Reshaping a nanobody against a helical PCRF domain-containing protein

The target is a PCRF domain-containing protein from Alphaproteobacteria, possibly a single domain of it, and the binder is a 124-residue nanobody. All structures and binding effects described here are computed, not measured.

Target sequence: MSNFMHKLAEGLRAREQYLEDHSAHPVFENKDENAFALEYEALKDELRAFSDLVKKLADRGEAFDETFERKIESEHEQLSVRIEAWAKELEKK

Starting nanobody, numbered sequentially rather than by an antibody scheme: QVQLQESGGGLVQAGGSLRLSCAASGRTLSDYSMGWFRQAPGKEREFVATVSRFGGRTVYADFVKGRFTLSRDNAKNMVYLQMNSLKPEDTAVYYCGAVGPSGHIVFLSSYDYWGQGTQVTVSS

The predicted pose of the binder on its target:
């Protein structure tokens, strides 16, 4: 596994754990705040899809040019921003 | 900039089906998650379904799971909502919306662009 792929996999694992760390928040029992639960599930699904993509690419052993690696990092960063923003809004509840 | 236009609304009997379409115009639609919200008389606009720009993932509100199917045709800049097994409770104006890559896809307040809406009326 390349250094790029290794760092990406570590980052995805950290985001999965960070998201899971919020799974017991009382807001998930509040029907009036159902949007937090739906967004949580969306974030989990997108992380899983991204992890599956990373695994597929690693299994094929393909080398990537710098442009492709930067695109993958950009996608991961955008998802990470959403996760952090969601968690910050959750913490206000 | 993104412009959104809904179509396909109408009157249908309970148990029936409708297919809503959202035509999008503009550049960079691939950077947007797109979804449907609805607003019944006297109520707040509420989340129905969205398709994430990443991986084409779809999210549905609990009250419509199993009855509605969201799909996206990027080549035509179209988003579709297939609505089956319609109930009188589904009567509302349905709005198509778009949100940028860092915005929440379920939260109404995150959406930057909206269509004018299309009326769906389900009679008993």
């Amino acid at each position: 596994m390349s250094n790029f792929m290794h760092k990406l996999a570590e980052g995805l694992r950290a985001r999965e754990q960070y998201l899971e760390d919020h799974s017991a928040h009382p807001v998930f029992e509040n029907k009036d705040e159902n949007a937090f639960a739906l967004e949580y599930e969306a974030l989990k699904d997108e992380l899983r899809a991204f992890s599956d993509l990373v695994k597929k690419l690693a299994d094929r052993g393909e080398a990537f040019d710098e442009t492709f690696e930067r695109k993958i990092e950009s996608e991961h960063e955008q998802l990470s921003v959403r996760i952090e923003a969601w968690a910050k809004e959750l913490e206000k509840k | 900039q993104v412009q959104l236009q809904e179509s396909g609304g109408g009157l249908v009997q309970a148990g029936g089906s409708l297919r809503l379409s959202c035509a999008a115009s503009g550049r960079t639609l691939s950077d947007y998650s797109m979804g449907w919200f609805r607003q019944a008389p006297g109520k707040e606009r509420e989340f129905v379904a969205t398709v994430s720009r990443f991986g084409g993932r779809t999210v549905y509100a609990d009250f419509v799971k199993g009855r509605f199917t969201l799909s996206r045709d990027n080549a035509k800049n179209m988003v579709y909502l297939q609505m089956n097994s319609l109930k009188p409770e589904d009567t509302a104006v349905y709005y198509c919306g778009a949100v940028g890559p860092s915005g929440h896809i379920v939260f109404l307040s995150s959406y930057d662009y909206w269509g004018q809406g299309t009326q769906v009326t389900v009679s008993s």

The site lies on helices, with one stretch running from target N34 to L53 and another from K71 to E89. It is largely acidic, with hydrophobic residues such as F36, L38, F50 and W86 among the charges. In the starting model, the binder's CDR2 lies near target E46 and E75, while CDR3 reaches E39 and its surroundings. Each mutant is made from, and compared with, the best design so far, which I call the template.

According to the prediction, S52R, R53K and P101D together make the binder worse at holding the target. In the template, CDR2's S52 hydrogen-bonds to target E46, R53 pairs with target E75 and hydrogen-bonds to Q78, and CDR3's P101 rests against that same glutamine. The mutant cannot be placed reliably, and no single mutation can take the blame.

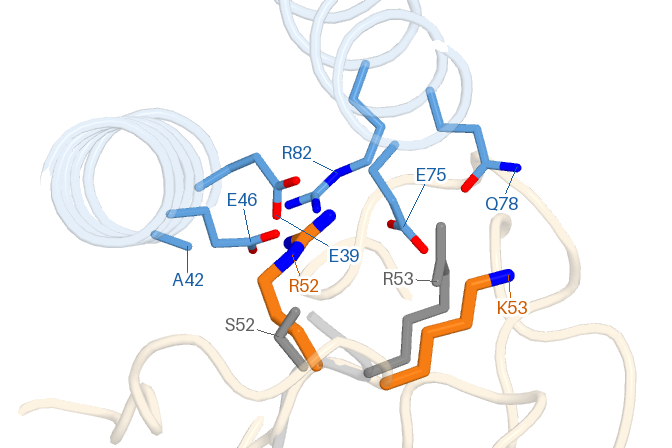
S52R and R53K laid onto the template's pose near target E46, E75 and Q78, with old side chains gray, new ones orange and target residues blue. The close-ups each come from a single predicted structure, whose polar contacts are dashed; only those that persist from model to model count as bonds in the text.

The binder bearing F54R in CDR2 is predicted to underperform the template. The phenylalanine lies against target E46, F50 and E75. Arginine might seem a natural partner for those glutamates, but no trustworthy pose emerges, so I suspect the ring's packing matters more than a complementary charge.

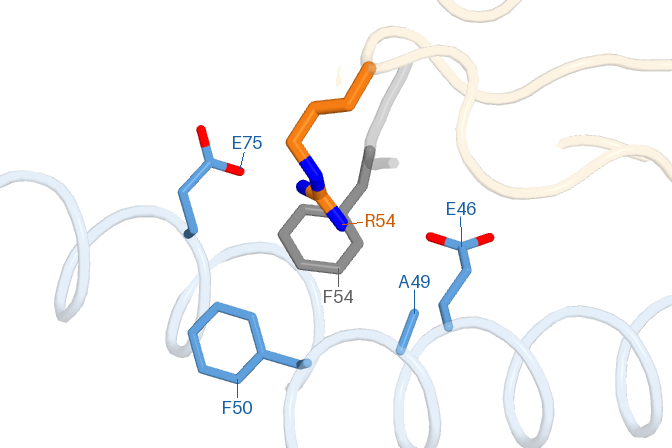
F54R laid onto the template's pose, with target E46, F50 and E75.

For I105E, in CDR3, the predicted call is reduced binding. The isoleucine touches target A42, and its backbone hydrogen-bonds to target E39. The mutant's position is uncertain, but trading a hydrophobic side chain for a carboxylate beside an acidic helix is plausibly costly.

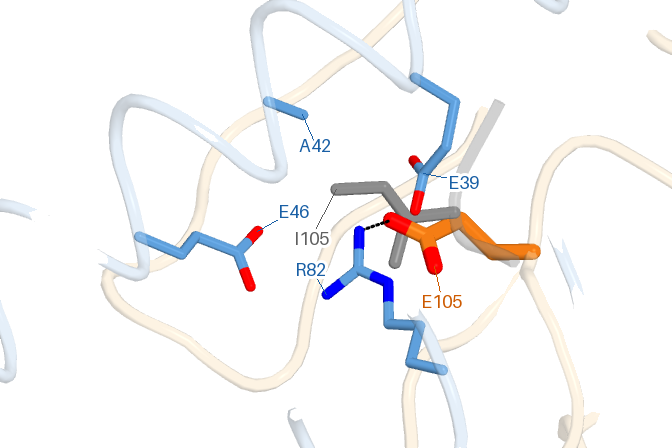
I105E with target E39, A42 and E46.

There is reason to expect that R53D makes binding weaker. The arginine forms a salt bridge with target E75 and a hydrogen bond with Q78. Aspartate is much shorter and has the same charge as E75, which probably explains the loss, although the mutant has no dependable pose to inspect.

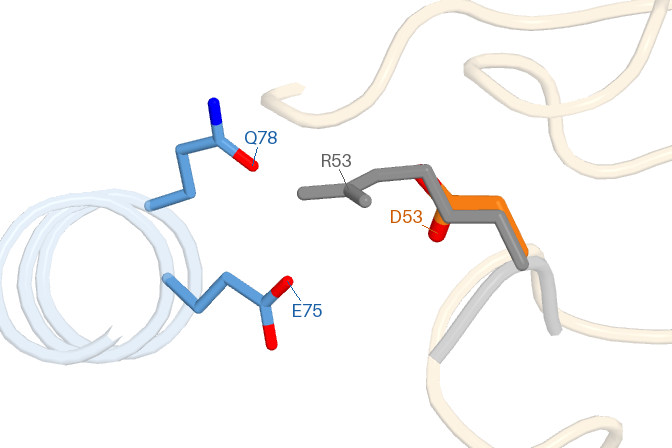
R53D with target E75 and Q78.

Compared with the template, H104Y produces looser predicted binding. This CDR3 histidine hydrogen-bonds to target E39 and nestles against A85 and W86. The tyrosine version does not dock convincingly, and its longer ring may simply be too large for the space.

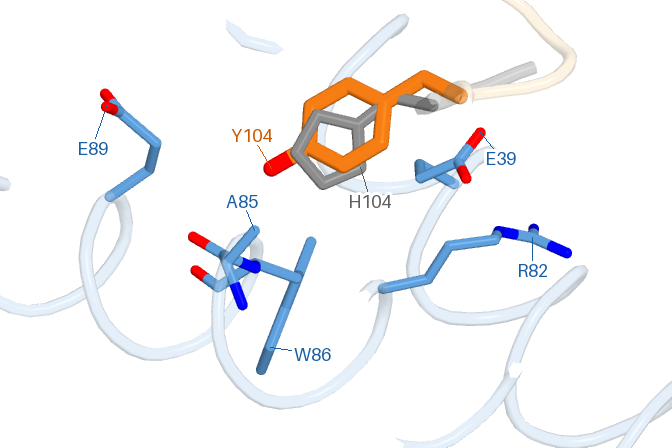
H104Y with target E39, A85 and W86.

Against the target, the G103V form performs worse than the template in the calculation. The glycine, in CDR3, only grazes target R82, and the mutant's placement is unresolved, so the contacts explain little. Valine branches close to the backbone and might restrict the shape this loop needs.

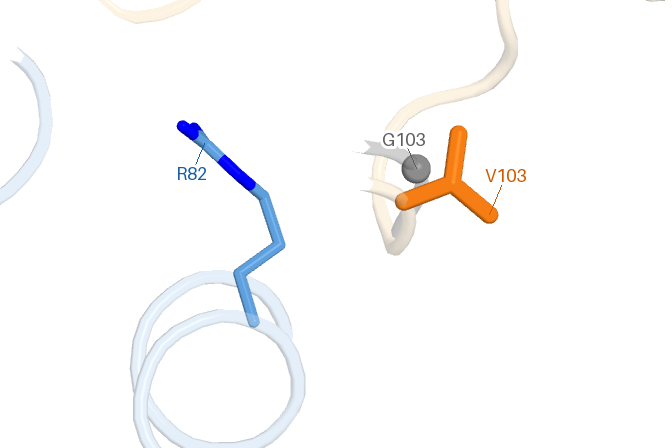
G103V beside target R82.

The prediction is that I105K weakens the binder's hold. Again the isoleucine's contact with target A42 and its backbone bond to E39 give way to an uncertain pose. Since both charges fare badly, the problem probably goes beyond repulsion to the loss of a compact hydrophobic side chain.

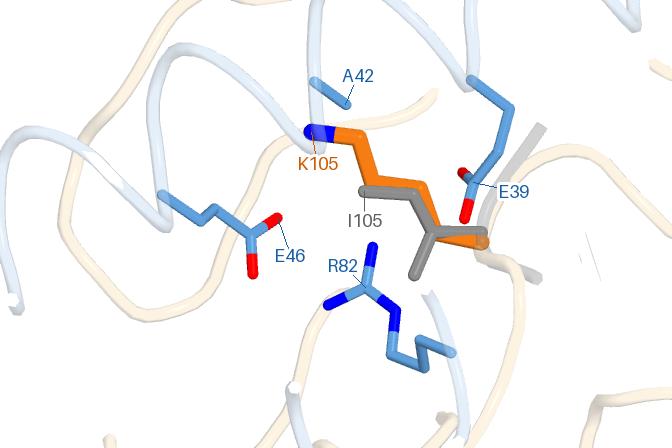
I105K with target E39, A42 and E46.

The binder carrying F107V is expected to fall short of the template. This CDR3 ring covers target A35 and F36. No reliable complex is found with valine, which keeps the hydrophobic character but presumably lacks the reach and flat face to cover that patch.

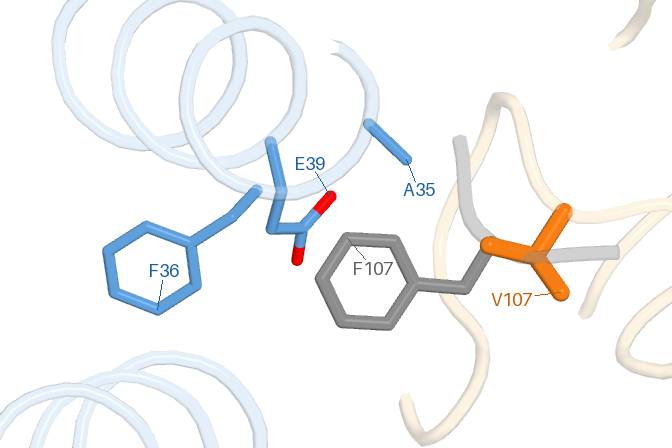
F107V with target A35 and F36.

With F54L, the computed verdict is reduced binding. Leucine is a gentler replacement than arginine for the ring lying against target E46, F50 and E75, yet it too leaves the pose in doubt. Hydrophobicity alone seems insufficient here, which points to the size or flatness of the ring.

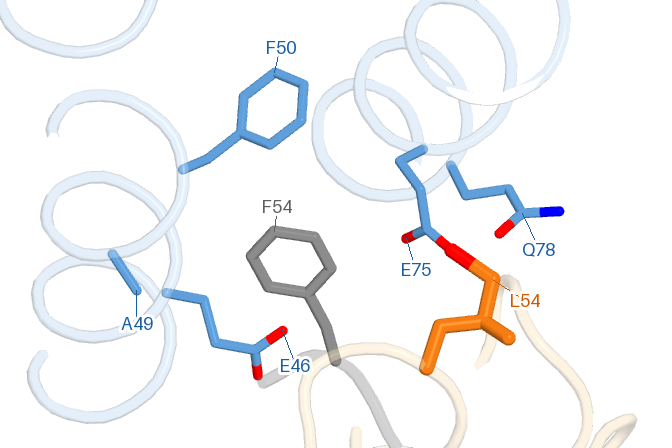
F54L with target E46, F50 and E75.

We can expect R57I, in CDR2, to make binding stronger. The arginine lies against target D45 without forming a salt bridge. Isoleucine keeps that contact and adds E46, while binder V106 gains packing against target E39. I infer that this spot rewards snug packing more than an unpaired charge, despite its acidic neighbours. R57I enters the template.

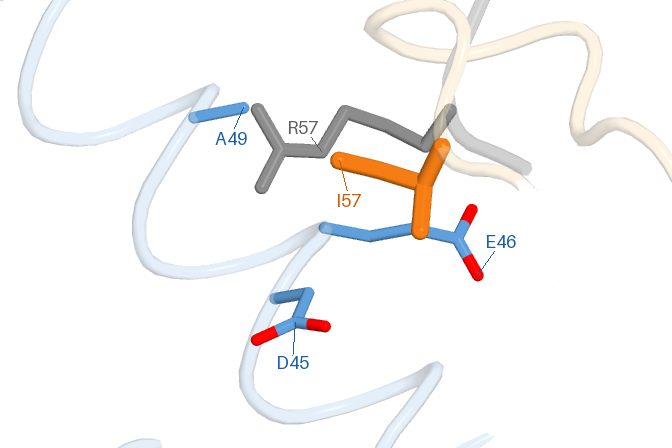
R57I with target D45 and E46.

Set against the new template, G103R gives tighter modelled binding. Glycine and arginine both hydrogen-bond to target R82 through the backbone. Binder S102 gains contact with target V81, while binder H104 and V106 lose packing against R82 and E39, respectively. These shifts do not clearly explain the gain. Unlike valine, arginine is unbranched near the backbone, and it may suit the target's overall negative charge. G103R is carried forward.

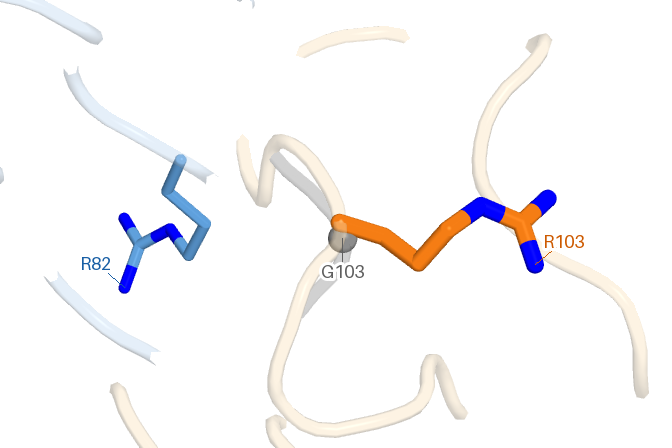
G103R beside target R82.

On its own, the P101D form is predicted to perform far worse than the template. Proline sits against target Q78 and also stiffens CDR3. With aspartate the binder cannot be positioned with any certainty, perhaps because the loop loses that restraint while taking on a negative charge near an acidic surface.

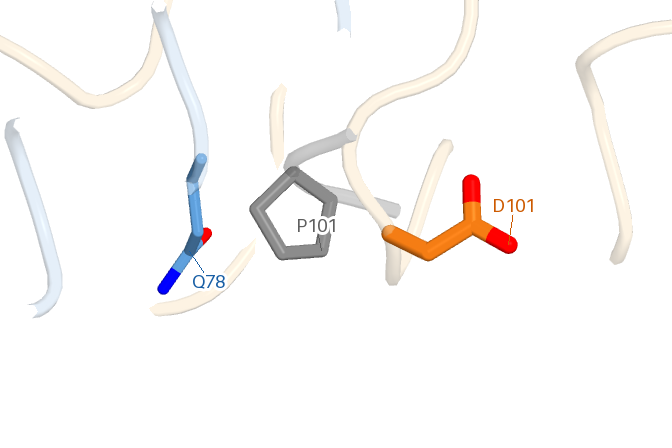
P101D beside target Q78.

According to the calculation, I105F leaves the binder far worse at holding the target. No credible pose remains to compare with isoleucine's fit against target A42 and its backbone bond to E39. Taken with glutamate and lysine, this suggests that the position is selective for shape as well as hydrophobicity.

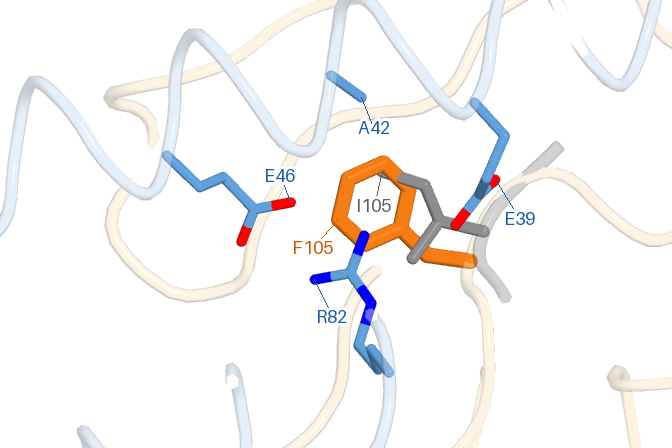
I105F laid onto the template's pose, with target E39, A42 and R82.

The binder bearing S102D, in CDR3, is predicted to perform much like the template. Serine touches target V81, whereas aspartate only brushes Q78, V81 and R82, forming no salt bridge with the arginine. This side chain seems to contribute little, and the template keeps its serine.

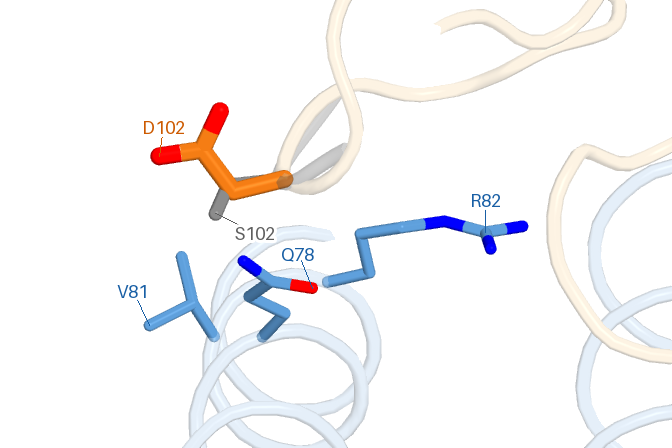
S102D with target Q78, V81 and R82.

For G55F, in CDR2, the predicted call is enhanced binding. Glycine scarcely reaches target A49, but phenylalanine spreads across A49, F50 and L53. Its neighbours adjust: binder F54 gives up target A49 and F50 for E75, and binder S52 trades packing against target E46 for a hydrogen bond. Covering more of this hydrophobic patch is the likely benefit, and G55F joins the template.

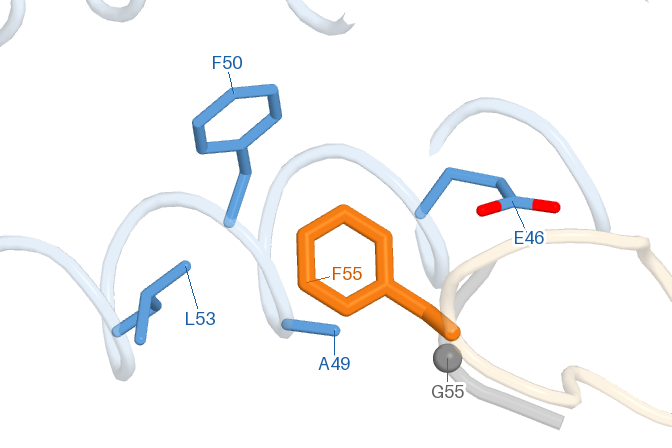
G55F with target A49, F50 and L53.

There is reason to expect that F55L, V106L and F107W together make binding much weaker. Binder L55 keeps target A49 and F50 and picks up E46, but loses L53. In CDR3, L106 retains target L38 and the backbone bond to E39, but packs against E39 in place of A35. W107 keeps target A35 and F36 and exchanges E39 for E89. Binder F54 regains target F50, and binder R103 and H104 gain hydrogen bonds, without rescuing the design. Poorer hydrophobic fit may be responsible, but the mutations cannot be separated.

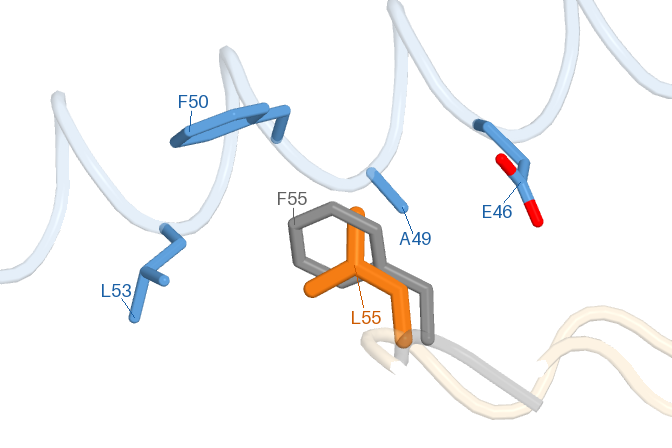
F55L with target E46, A49, F50 and L53.

R53K alone produces looser predicted binding than the template. Lysine keeps the salt bridge to target E75 and no longer crowds the like charge of K71, but it loses the hydrogen bond to Q78. Extra packing by binder S52 and F54 does not compensate. As aspartate also falls short, arginine's advantage is probably its ability to engage E75 and Q78 at once.

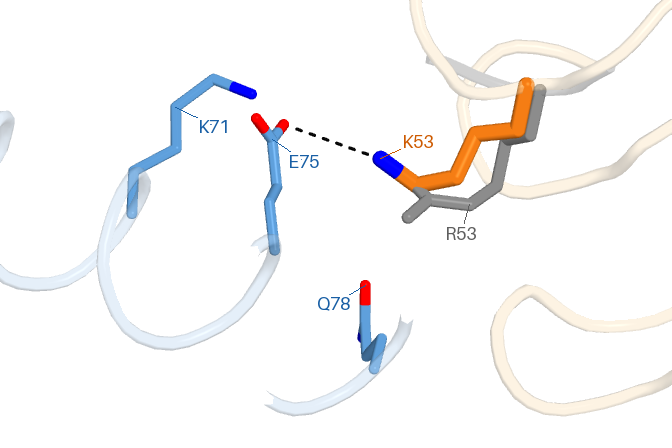
R53K with target K71, E75 and Q78.

The form combining S102G, H104L and D112E, all in CDR3, performs better than the template in the prediction. Binder L104 keeps the histidine's contacts with target E39, A85 and W86 and adds R82. G102 gives up serine's packing against target V81, and neither residue at 112 touches the target steadily. Binder I57 gains target A42, and binder V106 gains E39. Leucine may fill this space more comfortably than histidine or the bulkier tyrosine, but no mutant isolates it. All three mutations are kept.

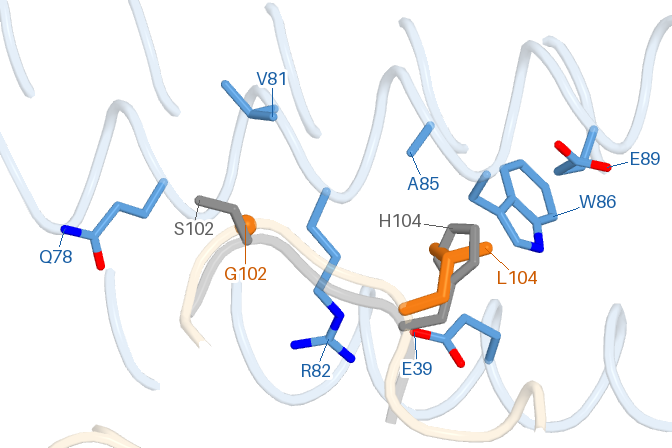
H104L and S102G with target E39, V81, R82, A85 and W86.

That design is the best overall, carrying G55F, R57I, S102G, G103R, H104L and D112E. It is predicted to bind far better than the starting nanobody, with a confidently modelled interface.

Final sequence: QVQLQESGGGLVQAGGSLRLSCAASGRTLSDYSMGWFRQAPGKEREFVATVSRFFGITVYADFVKGRFTLSRDNAKNMVYLQMNSLKPEDTAVYYCGAVGPGRLIVFLSSYEYWGQGTQVTVSS

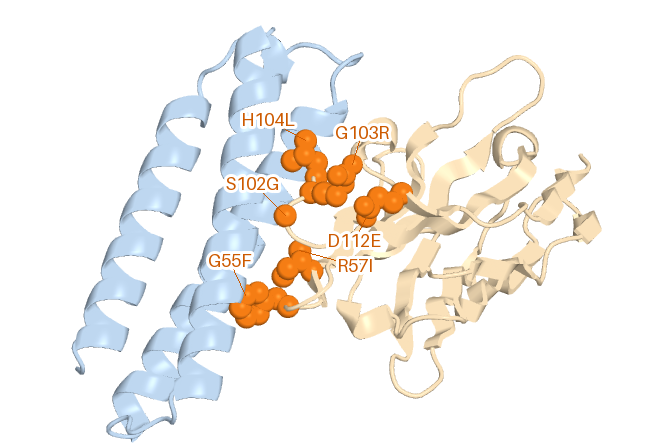
The final complex, with the target pale blue, the binder pale orange and side chains that differ from the start as orange spheres.

For this acidic target, the predictions favor well-fitted hydrophobic side chains and a precisely placed positive charge. In CDR2, they favor arginine at 53 for target E75 and Q78, phenylalanine at 54 against E75, phenylalanine at 55 over A49, F50 and L53, and isoleucine at 57 against A42, D45 and E46. Binder S52 adds a hydrogen bond to target E46, while in the framework F47 meets target L38 and D62 hydrogen-bonds to N34.

In CDR3, they favor proline at 101 against target Q78, isoleucine at 105, and phenylalanine at 107 over A35 and F36, with the backbone of binder I105 and V106 bonded to target E39. Leucine at 104, against target A85 and W86, is supported only in combination. Arginine is preferred at 103, though it makes no steady contact in the final model, and 102 appears tolerant. The predictions argue against shrinking the rings at 54 or 107, putting charge or a ring at 105, tyrosine at 104, valine at 103 or aspartate at 101, and replacing R53, even with lysine.